The target is a HAD family acid phosphatase from Vibrio, possibly a single domain of it.

Target sequence: MNKCWIFDIDKTIADNSGRESLIPRRGWSTKHFSKYNKACIHDKPIENIIELVRSLSKSGFKIILVTGRCADSESETRQWLSQYDVPFDELYMRAVNDNRNAITIKADIFARISATNQILGAFDDDPKLTIGLSRLGYSMILVTS

Starting design, a 63-residue minibinder: RKPRSLFRNLLRAARDDSDPLPRGTIMKAYARNGTLYFEDPDGDPFPAEEFLEALRRLLRRRR

The predicted pose of the binder on its target:
Amino acid sequence: MNKCWIFDIDKTIADNSGRESLIPRRGWSTKHFSKYNKACIHDKPIENIIELVRSLSKSGFKIILVTGRCADSESETRQWLSQYDVPFDELYMRAVNDNRNAITIKADIFARISATNQILGAFDDDPKLTIGLSRLGYSMILVTS
Amino acid sequence: RKPRSLFRNLLRAARDDSDPLPRGTIMKAYARNGTLYFEDPDGDPFPAEEFLEALRRLLRRRR
């Protein structure tokens, strides 16, 4: 099985603070967040974490990105990752019209990854998500500033 | 002097093919003065360069 490291995108490798004005005022479905998520092309990089990703990839580990961004922003997400030379082997996103909470979405994705990969650890900035996934038996690294 | 919890786990993993991080735990990663540090619940913080070197040793054992 491939040994892999999982990284979240928002607030882990990408600084999304510059698009706060696009957070929907009403509604929390994937459709309401579409404009907000697609503006990710303008995010600033979180350089120290990206350099860690590059170092892990160069060392021979598989890099898997797992994000709560809806897949309708996949093109913009891939363009941003290319712009900052972020290496990765696989990208998993929230499915279109899948409005379940982030722990449920990522738990399903992590289970799929674990079927064919050994997950060595997962980086995420969300404290509640890291607690939820750690309770499922995953090794979590909480990114803080 | 207490050994670092992460370093101890990496030595164990190199010996017995176990996971290098304890399952079901949370570690922290943060920047301090431009340097990325890792902090486990039992040990002193250490720079990401030490984390990477320990992981590279694990991969060399498994080649």

The site includes a target strand running from M140 to V143, a helical face bearing I49, L52 and L56, and the hydrophobic side chains of W5, F61, L120 and F123. All structures and binding effects described here come from computation, not experiment.

Problem: Binder L59, in the second helix, rests against target F61. Is the target predicted to be bound less tightly after L59V?

Solution: No, about equally tightly. Valine still reaches F61, so leucine's extra length seems unnecessary. The change is not kept.

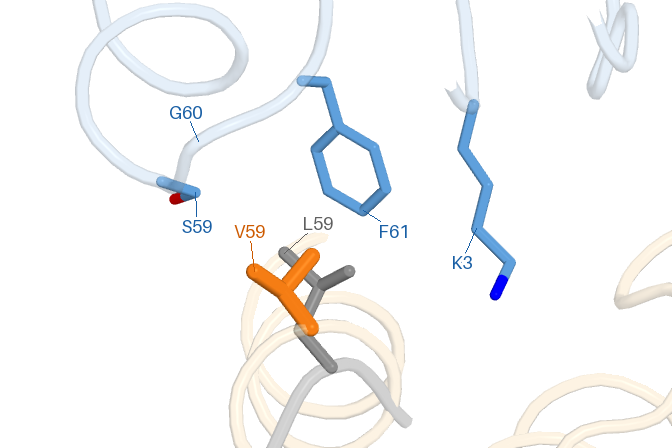
L59V near target K3, S59, G60 and F61, with the old side chain gray, the new one orange and target residues blue. The close-ups each come from a single predicted structure, whose polar contacts are dashed; only those that persist from model to model count as bonds in the text.

Problem: Binder L36, in the second strand, touches target I49 and L52. Following L36W, how does predicted binding compare with the best design so far?

Solution: It is worse, and leucine stays. Tryptophan keeps both contacts and adds target N48, while binder R23 meets target G137. Despite these additions, the large ring may fit this helical face poorly.

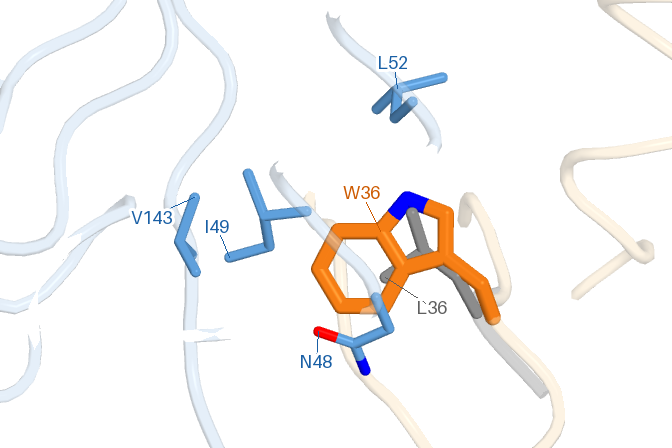
L36W beside target N48, I49, L52 and V143.

Problem: L59D puts a negative charge where the binder's leucine meets target F61. Does it reduce predicted binding?

Solution: No, binding holds. Aspartate lies against target S59 instead, suggesting that this position's contact with F61 contributes little. The starting design remains the best so far.

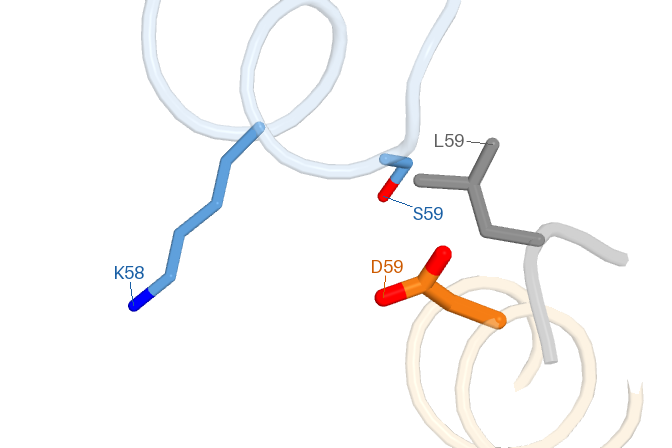
L59D near target K58 and S59, with the old binder overlaid on the new pose.

Problem: Binder A29, in the first strand, forms backbone hydrogen bonds with target L142 and T144. Would A29I be expected to raise or lower binding?

Solution: Neither, most likely, so alanine stays. Isoleucine retains those bonds and touches target F123, I141 and V143. Binder A13 and R23 gain contacts with target K3 and G137, but binder F38 loses target L52, so gains and losses may cancel.

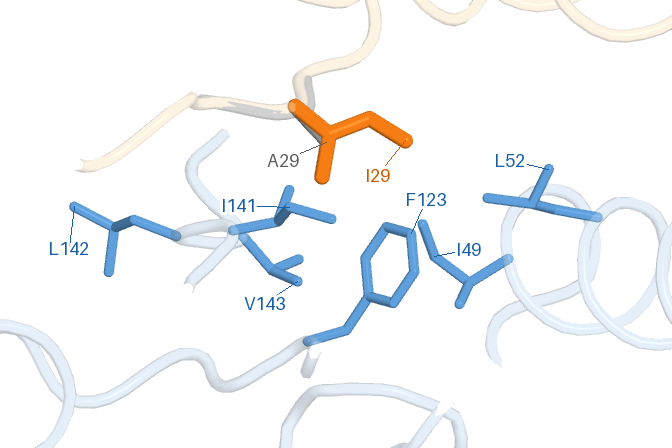
A29I among target I49, L52, F123, I141, L142 and V143.

Problem: The backbone of binder loop residue L21 hydrogen-bonds to target S139. Is the target predicted to be held less tightly after L21V?

Solution: No, about as tightly. Valine trades that bond for contact with target L120, and the backbone of binder A13 bonds to target K3. The exchange appears even and is not kept.

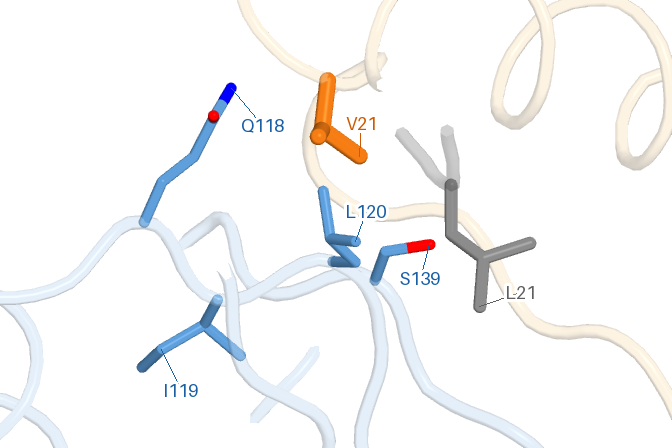
L21V near target Q118, I119, L120 and S139, with the old binder overlaid on the new pose.

Problem: L21P replaces the same leucine, with its backbone bond to target S139. How does modelled binding compare with the best design so far?

Solution: It is better, and L21P is carried forward. Proline gives up that bond and nestles against target Q118 and L120, while the backbones of binder A13 and D19 bond to target K3 and Q118. Since valine also reaches L120 without benefit, the gain may come from proline stiffening the loop or engaging Q118.

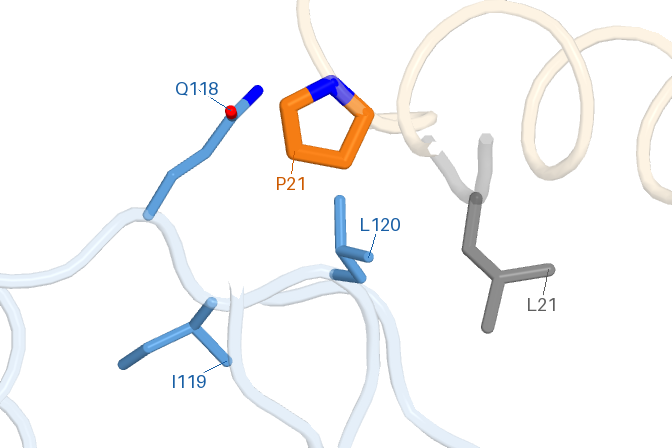
L21P near target Q118, I119 and L120, with the old binder overlaid on the new pose.

Problem: Binder L6, in the first helix, has no lasting contact with the target. Does L6Y reduce predicted binding?

Solution: Yes, it does, and the change is dropped. Tyrosine reaches target S139, and binder L10 meets target W5. These added contacts do not explain the decline.

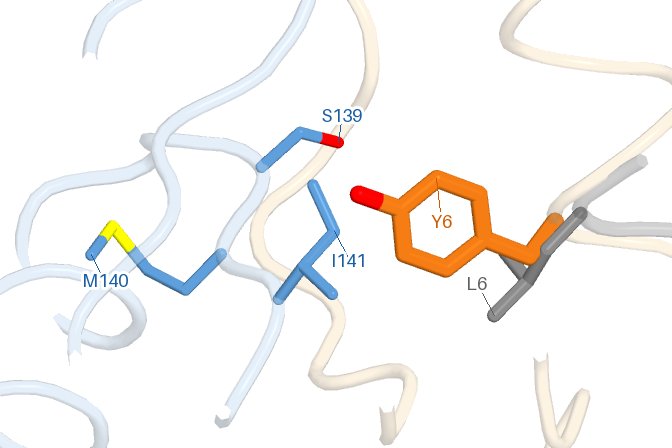
L6Y beside target S139, M140 and I141.

Problem: Binder loop residue T25 pairs its backbone with that of target M140. Would T25A be expected to raise or lower binding?

Solution: Raise it, most likely, so T25A joins L21P. The pairing persists, binder L10 touches target W5 and binder M27 touches target S139, although binder D19 loses its bond to target Q118. A smaller side chain may let this stretch settle more comfortably against the target strand.

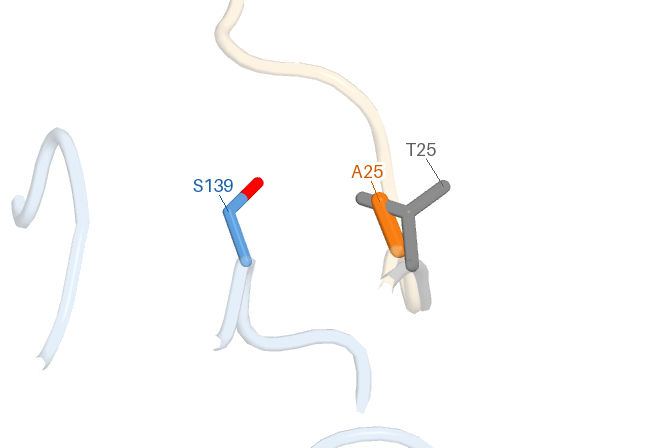
T25A next to target S139.

Problem: Binder M27, in the first strand, touches target S139 and I141 and pairs with the backbones of M140 and L142. Binder L6 lacks a steady target partner. Is binding predicted to loosen after L6Y and M27F together?

Solution: Yes, greatly, and neither is kept. Phenylalanine preserves the pairing and the I141 contact but loses S139, tyrosine finds no steady partner, and binder G24 loses its backbone bond to target G137. The rigid rings may displace this stretch, though this variant alone cannot divide the blame.

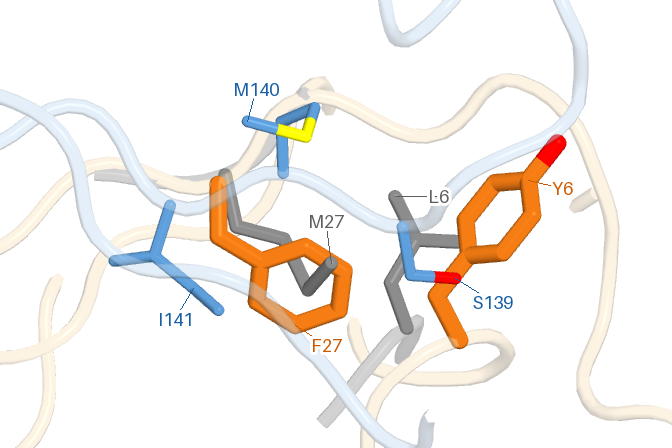
M27F and L6Y with target S139, M140 and I141.

Problem: Binder R56, in the second helix, only grazes target S59. Following R56Q, how does predicted binding compare with the best design so far?

Solution: It is far worse, so arginine stays. Glutamine grazes S59 too, but binder G24 and M27 lose their contacts with target G137 and S139. The local contacts offer no explanation; the missing charge might act indirectly.

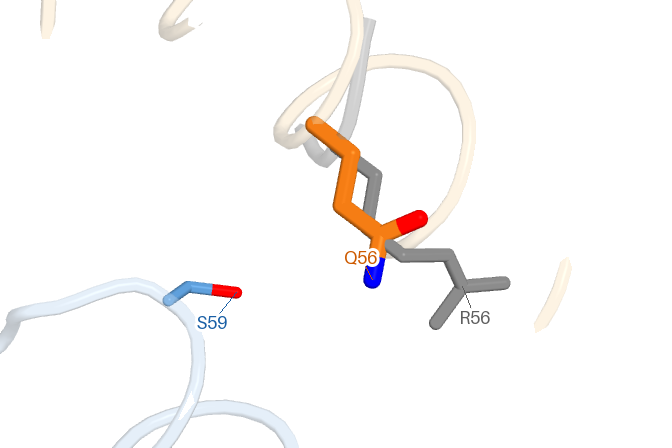
R56Q next to target S59.

Problem: L6Y returns alone, now in the design carrying T25A, where binder L6 still has no stable target contact. Does it reduce computed binding?

Solution: Yes, and it is again set aside. Tyrosine touches target S139 and hydrogen-bonds to the M140 backbone, but binder P21 leaves target L120. Accommodating the ring may cost more than it earns. The larger drop with M27F included suggests that phenylalanine adds its own penalty in that pair.

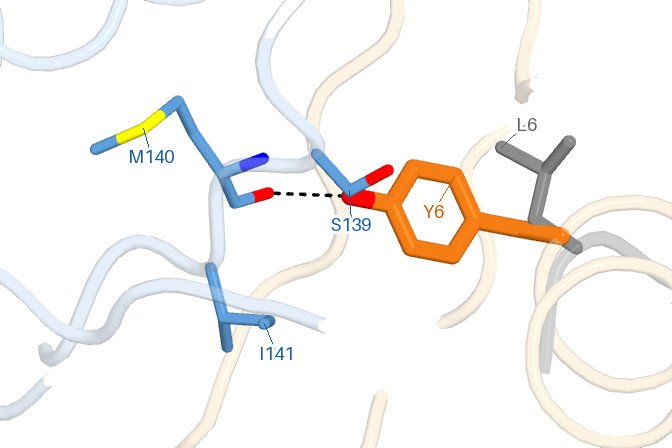
L6Y with target S139, M140 and I141.

Problem: Binder I26, in the first strand, sits against target T130, I131 and S134. Would I26T be expected to raise or lower binding?

Solution: Lower it, most likely, so isoleucine stays. Threonine touches only T130, and binder P21 and M27 lose target L120 and S139. The smaller, polar side chain probably covers this target helix less well.

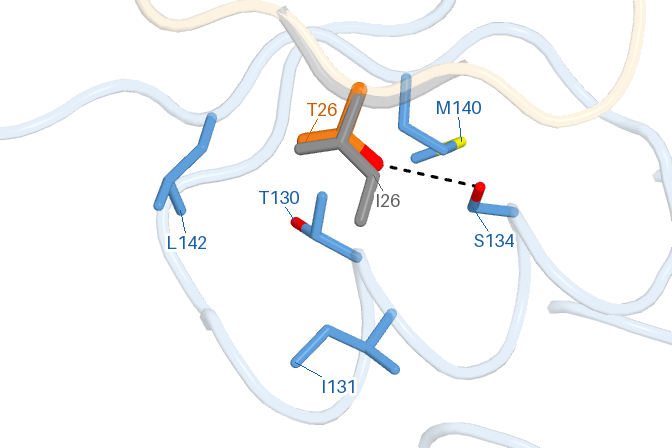
I26T among target T130, I131, S134, M140 and L142.

Problem: The backbone of binder loop residue P22 bonds to target S139. Is the target predicted to be bound less tightly after P22K?

Solution: Yes, much less tightly, and proline is retained. Lysine loses the bond and merely brushes target G137, while binder P21, G24 and M27 lose contacts with target L120, G137 and S139, respectively. Proline probably holds the loop in a shape that positions its neighbours.

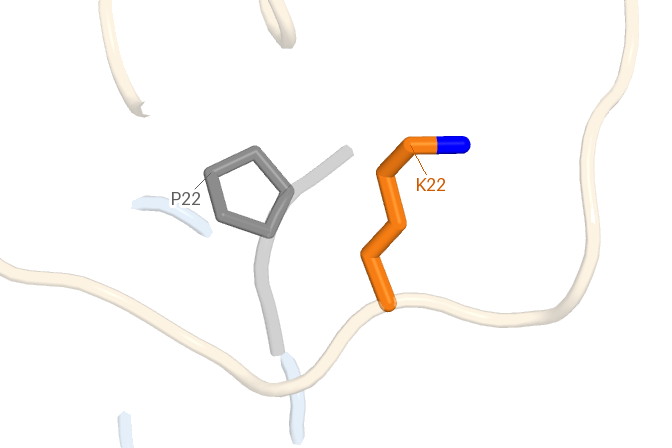
P22K, with the old binder overlaid on the new pose.

Problem: Binder A13, in the first helix, bonds through its backbone to target K3, and binder K28, in the first strand, skims target I141 and L142. Following A13G and K28R, how does predicted binding compare with the best design so far?

Solution: It is far worse, and both are dropped. Glycine bonds to target Q118 instead, and arginine adds only a faint touch on target T144. Binder A14 loses target F61, binder P21 loses target Q118 and L120, and binder R62 nears the like-charged target K3. Glycine may loosen the helix, but neither change is tested alone.

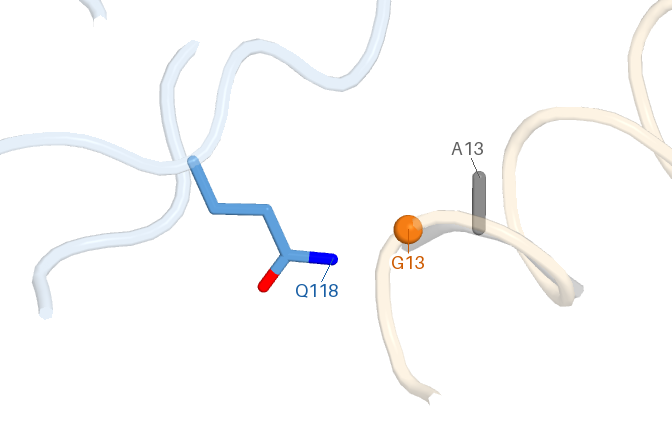
A13G near target Q118, with the old binder overlaid on the new pose.

Problem: Neither binder R12, in the first helix, nor the terminal R63 touches the target consistently. Do R12A and R63Q together reduce predicted binding?

Solution: Yes, sharply, so both arginines stay. The replacements make no steady contact either, yet binder P21 loses target Q118 and L120, and binder M27 loses target S139. An indirect effect on charge or fold is possible, and either change could be responsible.

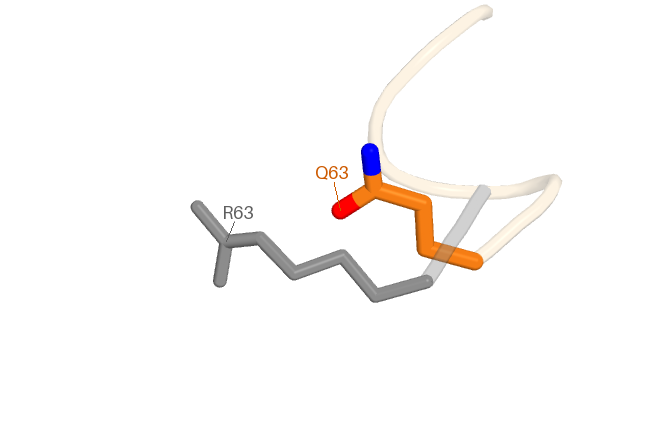
R63Q, with no target residue close enough to draw.

Problem: Binder loop residue D19 lightly touches target Q118, and binder A31, in the first strand, just reaches target N48 and T144. Would D19I with A31V be expected to raise or lower binding?

Solution: Raise it, most likely, and both are kept. Isoleucine still only grazes Q118, while valine settles against N48. The backbones of binder A14 and G34 gain bonds to target K3 and N48. A closer fit around N48 may help, but so may removing the loop's charge, and the two cannot be separated here.

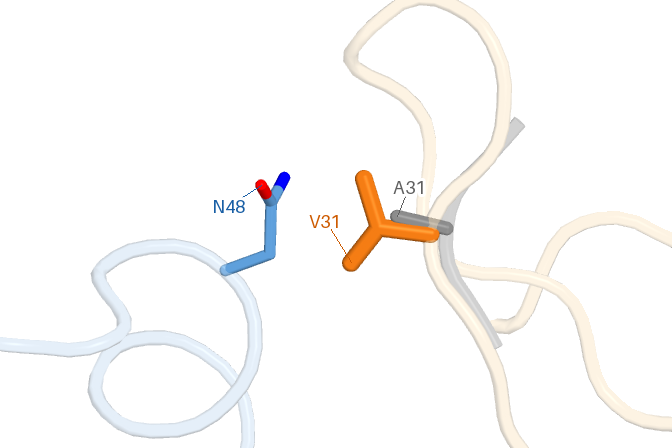
A31V next to target N48.

The best design overall carries D19I, L21P, T25A and A31V. It is predicted to bind far better than the starting design, with a confidently modelled interface.

Final sequence: RKPRSLFRNLLRAARDDSIPPPRGAIMKAYVRNGTLYFEDPDGDPFPAEEFLEALRRLLRRRR

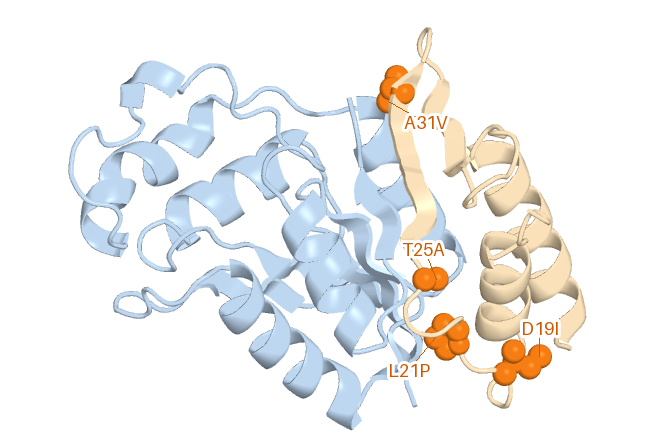
The final complex, with the target pale blue, the binder pale orange and side chains that differ from the start as orange spheres.

For this target, the predictions favor a binder whose backbone at G24, A25, M27 and A29 pairs with target G137, M140, L142 and T144. Hydrophobic side chains flank that pairing: binder I26 against target T130, I131 and S134, binder L36, F38 and L52 around target L52, and binder L10 and F51 against target W5. Binder D17 adds a salt bridge to target K3.

Within the binder, they favor prolines at 21 and 22, a small residue at 25, and isoleucine at 19 together with valine at 31, while 29 and 59 tolerate the replacements tried. They disfavor tyrosine at 6, tryptophan at 36, threonine at 26 and probably phenylalanine at 27. They also argue against R56Q and the pairs A13G with K28R and R12A with R63Q, so even side chains with little direct contact deserve caution.